# Substitutions in a minibinder against a phage tail assembly protein

The target is a phage tail assembly protein from an unclassified Mesorhizobium.

Target sequence: MAELADVKKARVTVDINGVDYELIPSPDAIISLSTKYDGLAPLMAALGRMNVLAMADTVIAGLGLEGAKARDMLKAVASSNLLDLMPKLTEFAAICSNGGRPLRSAEDAAQSQESSKNPM

Starting binder sequence: SAEARRERMRRYFRRPLREAIEMWKRNIPSPEQIDKLSAAFGEILVRAGFLTPEDVAEIRAEFA

This is the structural model for those sequences.
Amino acid sequence: MAELADVKKARVTVDINGVDYELIPSPDAIISLSTKYDGLAPLMAALGRMNVLAMADTVIAGLGLEGAKARDMLKAVASSNLLDLMPKLTEFAAICSNGGRPLRSAEDAAQSQESSKNPM
Amino acid sequence: SAEARRERMRRYFRRPLREAIEMWKRNIPSPEQIDKLSAAFGEILVRAGFLTPEDVAEIRAEFA
């Protein structure tokens, strides 16, 4: 079982119109987003462009919403502050691309690249 | 190979990062907010292993 701190790092909290929601990178979320966007990399590209459907789909998948609740969330995302939302959703999509595990810090990711260049 | 996979991801994500910044510059009047947004998006791409910090710095510098 992952430590509590690691579990929290794999979850991303977003504010949508004043309400906080916790996105969970579940296997179902990963599969559904990967299927719909033909991979998580294309999803992240669409998120960078602030594509409203991509942003809403990411929130909906992270919350496991279906039916009327998913349709209501789409409308809420469409009327939200997309600039504040996009970085959080991109972070969530990146966690999904990492198998639902927390991302390394930027420092750790950079050091991994440095170690590859300087083997000892 | 791991090198080929890494280079493919870098080739894929350099363009989306550029295009995102170009779109933000057209639509967001605040240069400070664009800088913050590009740093945040770029950092996520680095943490995901899709770009290096040098890649992000190079692309952001194109718009400085």

Every structure and binding effect described here is computed rather than measured.

## F13H + F41Y + R47H

The starting binder is our reference, the best design so far. Its F13 touches target A41 and M44, and its F41 touches target G48, M86 and T90. Its R47 forms a salt bridge with target E91 and lies along L103 to A106. Should F13H + F41Y + R47H be avoided?

Yes, predicted binding drops. Binder Y41 adds a hydrogen bond to the backbone of target M44, but H13 only grazes the target and H47 loses the salt bridge. The losses probably outweigh any gain, though the combination cannot separate them.

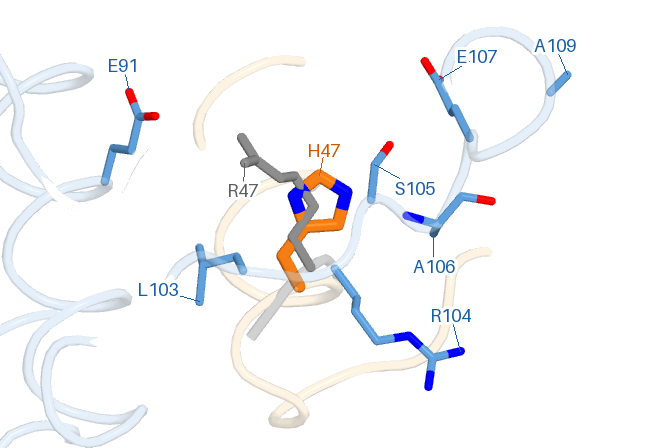
R47H near target E91 and L103 to A106, with the old side chain gray, the new one orange and target residues blue. The close-ups each come from a single predicted structure, whose polar contacts are dashed; the discussion ignores those that don't recur across predictions.

## I44S

Binder I44, in helix 2, rests against target P87, T90 and E91. What is the impact of I44S on binding strength?

Predicted strength falls sharply. Serine reaches only target T90, and binder R47 loses its salt bridge, despite some new packing elsewhere. Isoleucine's nonpolar bulk likely covers this stretch of target helix and helps position the arginine.

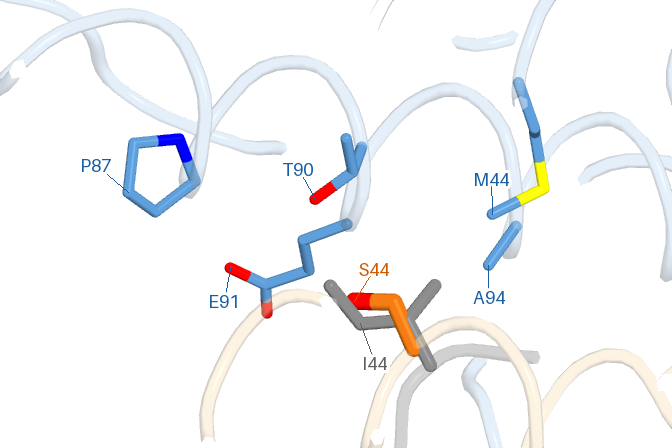
I44S beside target P87, T90 and E91.

## F41L + E43K + R47Y

Along binder helix 2, F41 meets target G48, M86 and T90, E43 meets target A106, and R47 pairs with target E91. Does F41L + E43K + R47Y leave binding unchanged?

No, predicted binding goes far down. The candidate has no reliable placement, so its contacts cannot be read. Removing an aromatic ring and a salt bridge together is a plausible cause.

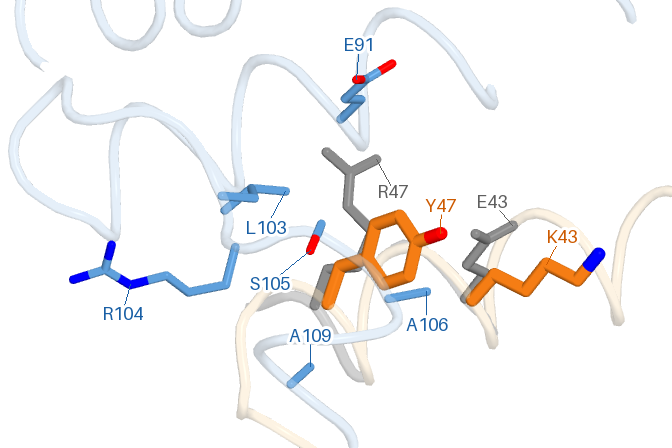
R47Y and E43K with target E91, R104 and A106.

## F41Y

Here only binder F41 changes, the ring lying against target G48, M86 and T90. Should F41Y be avoided?

No, it boosts predicted binding, and this candidate becomes the reference. Tyrosine keeps the ring's contacts and adds a hydrogen bond to the backbone of target M44, which probably explains the gain. Notice that the first candidate contained this same substitution: a helpful change can hide among harmful ones.

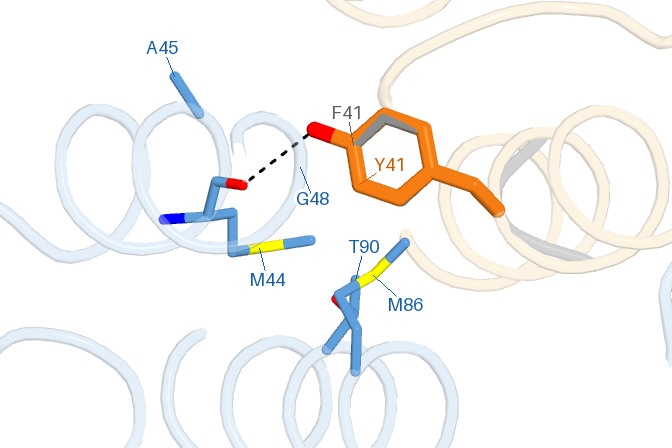
F41Y among target M44, G48, M86 and T90.

## R6K + A20F + F50Y

In binder helix 1, R6 brushes target S116 and A20 sits against target G48. Binder F50, in a loop, touches target M44. How does R6K + A20F + F50Y affect binding strength?

Modelled strength decreases. Binder K6 stays peripheral and Y50 keeps its partner. F20 spreads over target A45, G48 and R49, while binder Y12, P16 and L37 lose contacts. The larger residue at 20 may prop helix 1 away, though it is not tested alone.

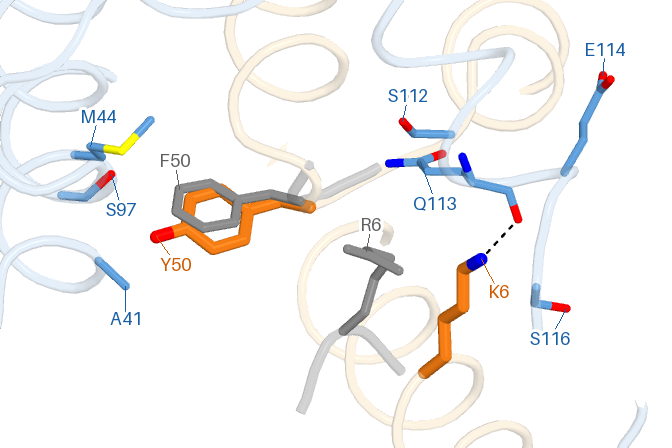
F50Y and R6K with target M44, S112, Q113 and S116.

## F13W + W24Y + P53E

In binder helix 1, F13 touches target A41 and M44, while W24 touches target G48 and M86 and hydrogen-bonds to the G48 backbone. In helix 3, P53 meets target A110. Does F13W + W24Y + P53E leave binding unchanged?

No, predicted binding goes up, and all three substitutions join F41Y in the reference. W13 extends to target A45. Y24 keeps the hydrogen bond and trades target M86 for M50, while E53 still meets target A110. Tryptophan's broader ring may help, but this candidate alone cannot assign credit.

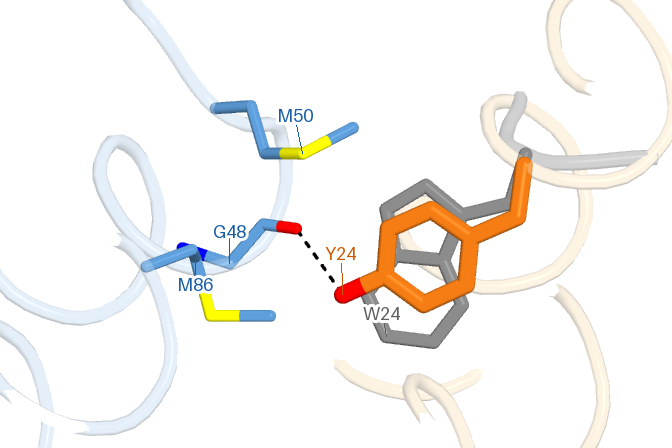
W24Y beside target G48, M50 and M86.

## E43V + L45M + R47Y

In binder helix 2, E43 touches target A106, L45 grazes target M44, and R47 bonds to target E91 and the R104 backbone. Should E43V + L45M + R47Y be avoided?

Yes, computed binding drops steeply. Binder V43 has no lasting contact and M45 remains marginal. Y47 merely rests against target R104, so the loss of arginine's polar interactions is the leading suspect.

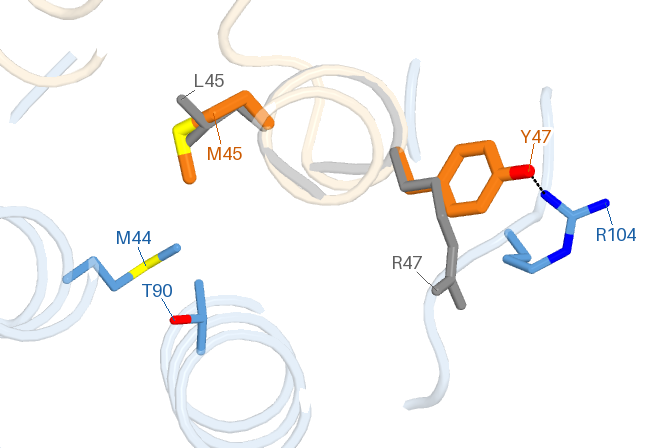
R47Y and L45M with target M44, T90 and R104, the old binder overlaid on the new pose.

## E43L

Binder E43 lies against target A106 without forming a salt bridge. What does E43L do to binding strength?

Predicted strength is essentially unaffected, so the reference keeps E43. Leucine makes the same contact, suggesting that this position does not need a negative charge.

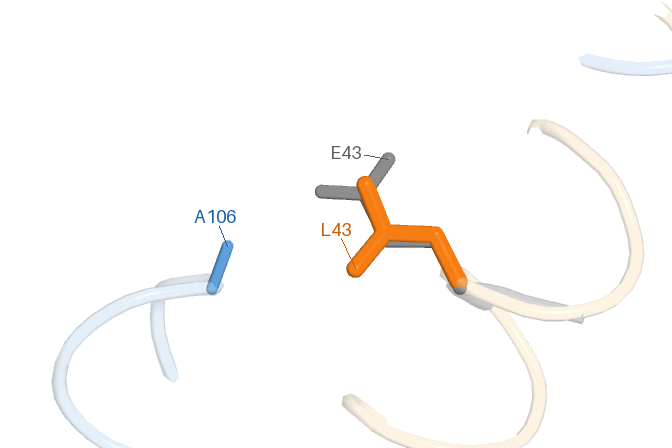
E43L next to target A106.

## P16A + E43N + I44V

Binder P16, in helix 1, touches target A45. Binder E43 touches target A106, and I44 covers target P87, T90 and E91. Does P16A + E43N + I44V leave binding unchanged?

Yes, predicted binding is about the same, and the reference stays. Binder A16 and N43 largely let go of the target, while V44 retains target T90 and E91. Unlike serine, valine is branched and nonpolar, which may preserve enough of isoleucine's packing.

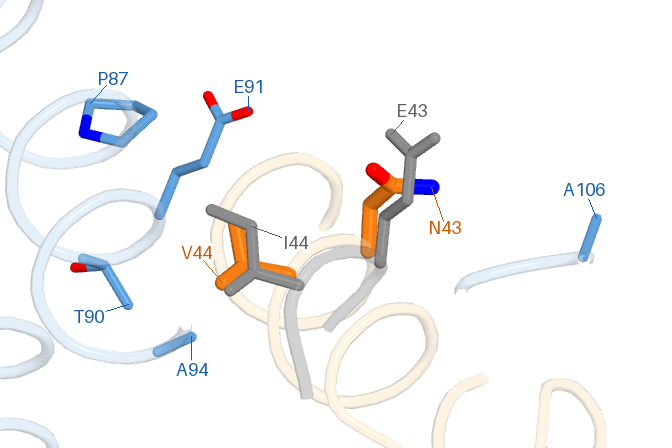
I44V and E43N with target P87, T90, E91 and A106.

## P16G + I28L + L37K

Binder P16 meets target A45, loop residue I28 meets target L83, and L37 in helix 2 meets target L83 and P87. Should P16G + I28L + L37K be avoided?

Yes, predicted binding drops greatly, and no trustworthy complex emerges. Lysine may bring a charge onto a nonpolar patch, and glycine may loosen helix 1, but there are no contacts to confirm either idea.

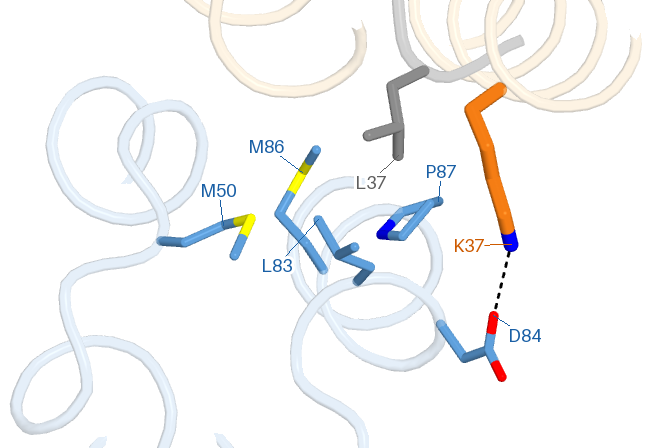
L37K near target M50, L83, M86 and P87.

## W13M + I44Y + A48H

Binder W13 covers target A41, M44 and A45. In helix 2, I44 covers target P87, T90 and E91, and A48 skims target A94 and L103. What is the impact of W13M + I44Y + A48H?

Expected binding strength decreases sharply, and the binder's position becomes uncertain. Two larger rings could crowd helix 2 against the target, while methionine offers less surface than tryptophan.

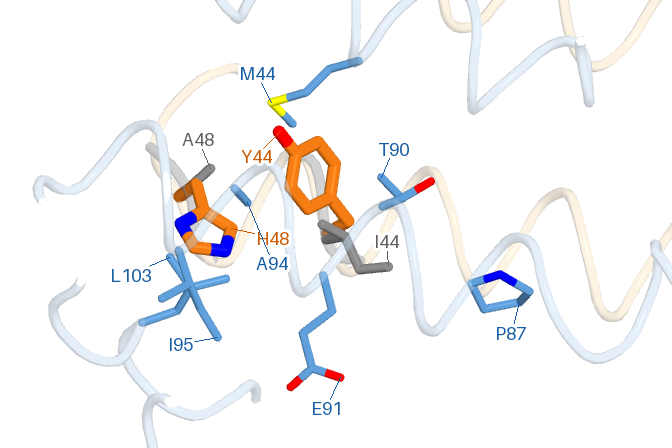
I44Y and A48H near target T90, E91, A94 and L103, with the candidate overlaid on the reference pose.

## R47I

Binder R47 pairs with target E91, hydrogen-bonds to the target's R104 backbone, and lies against its L103, S105 and A106. Does R47I leave binding unchanged?

No, modelled binding goes down by a wide margin. Isoleucine touches target L103 and R104 but makes neither polar interaction, and binder E43 and E53 lose their contacts. Nonpolar packing apparently cannot replace arginine's reach and charge.

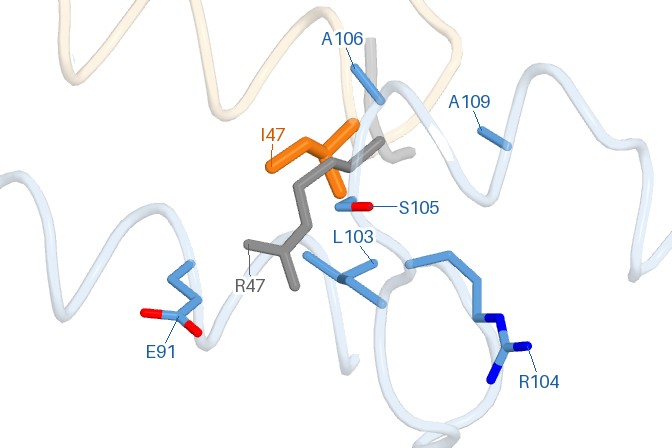
R47I with target E91 and L103 to A106.

## Y24L

Binder Y24 sits against target G48 and M50 and hydrogen-bonds to the G48 backbone. Should Y24L be avoided?

Yes, predicted binding drops. Leucine only brushes target M50, and binder M23 loses its contact there. Both tryptophan and tyrosine offer a ring with a hydrogen-bond donor, which is probably what suits this exposed backbone.

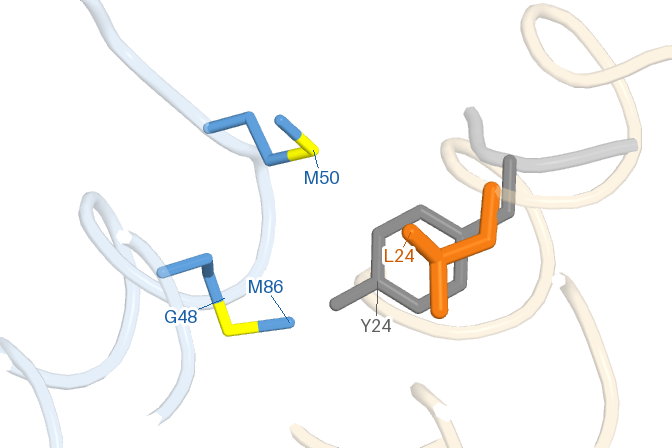
Y24L beside target G48, M50 and M86.

## W13M + I28V + E53I

Binder W13 spans target A41, M44 and A45, I28 touches target L83, and E53 touches target A110. How does W13M + I28V + E53I affect binding strength?

Computed strength decreases. Binder I53 keeps its partner, but M13 retains only target A41 and V28 scarcely reaches target L83. Binder L37 also loses target L83 and P87. The smaller side chains at 13 and 28 likely thin the nonpolar packing.

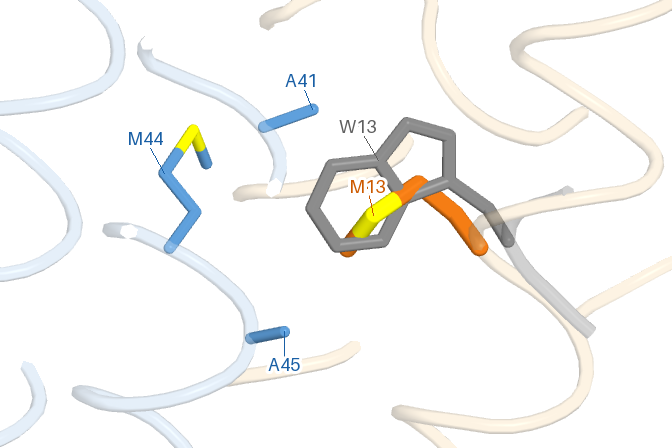
W13M with target A41, M44 and A45.

## W13F

This candidate returns binder W13, which covers target A41, M44 and A45, to phenylalanine. Does W13F leave binding unchanged?

No, predicted binding goes down. The smaller ring holds only target A41. Because this reversal isolates position 13, it suggests that tryptophan's wider surface contributes to the gain from F13W + W24Y + P53E.

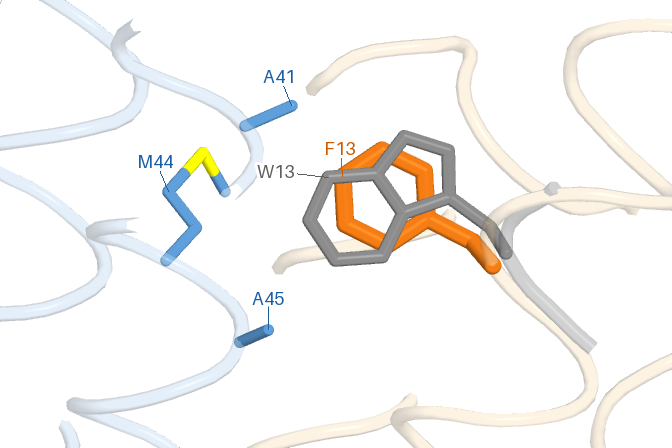
W13F with target A41, M44 and A45.

## E19K + Y41V + V46A

Binder E19, in helix 1, grazes target R49, and V46, in helix 2, grazes target A109. Binder Y41 bonds to the backbone of target M44 and covers G48, M86 and T90. Should E19K + Y41V + V46A be avoided?

Yes, modelled binding drops heavily. V41 keeps only target M86, and binder P16 and A20 lose their contacts. Binder K19 finds no stable partner and A46 stays marginal. Losing tyrosine's ring and hydroxyl is the likeliest cause, although lysine might also be repelled by target R49.

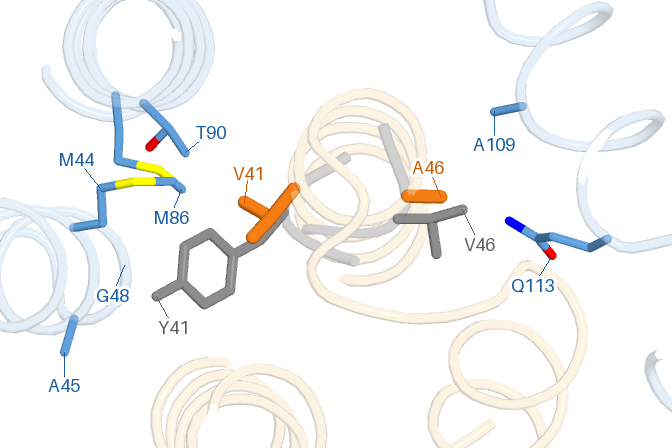
Y41V and V46A with target M44, G48, M86, T90 and A109.

## R47P

Binder R47 links helix 2 to target E91 and the stretch from L103 to A106. What is the impact of R47P on binding strength?

Predicted strength decreases greatly, with no dependable binding arrangement to inspect. Proline cannot supply arginine's side-chain bonds and may also distort the helix.

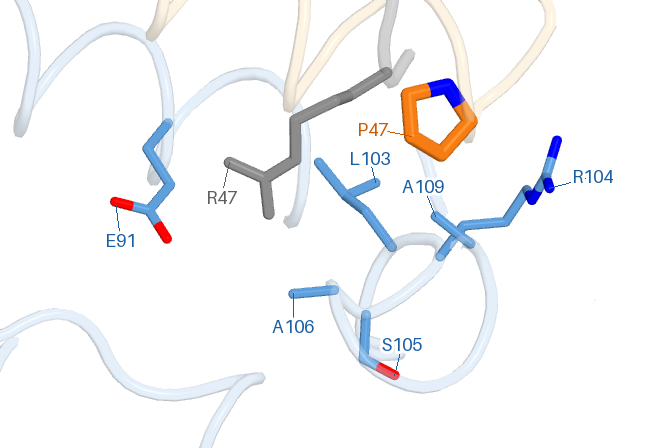
R47P with target E91 and L103 to A106.

## The final reference and what this target wants

The best design carries F13W + W24Y + F41Y + P53E and is predicted to bind far better than the starting binder.

Final binder sequence: SAEARRERMRRYWRRPLREAIEMYKRNIPSPEQIDKLSAAYGEILVRAGFLTEEDVAEIRAEFA

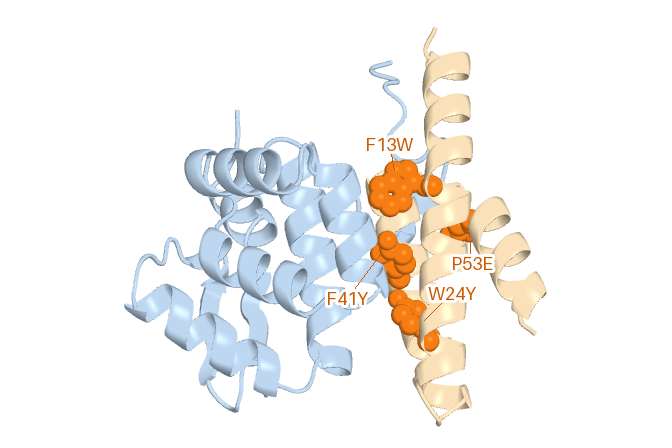
The whole final complex, with the target pale blue, the binder pale orange and side chains that differ from the start as orange spheres.

The predictions favor a largely nonpolar binder face with a few well-placed polar bonds. On helix 1, they favor tryptophan at 13 to cover target A41, M44 and A45, and an aromatic hydrogen-bond donor at 24 for the backbone of target G48. On helix 2, they favor tyrosine at 41 to reach the backbone of target M44, a branched nonpolar residue at 44 against target T90 and E91, and arginine at 47 to engage target E91 and the R104 backbone. Binder position 43 tolerates leucine or asparagine, and the separate value of E53 is unknown.

The predictions argue against replacing binder R47, or using serine at 44, leucine at 24 or a smaller ring at 13. With less certainty, because the evidence comes from combinations, they also disfavor bulky rings at binder positions 20, 44 and 48, a charge at 37, and loss of the ring at 41.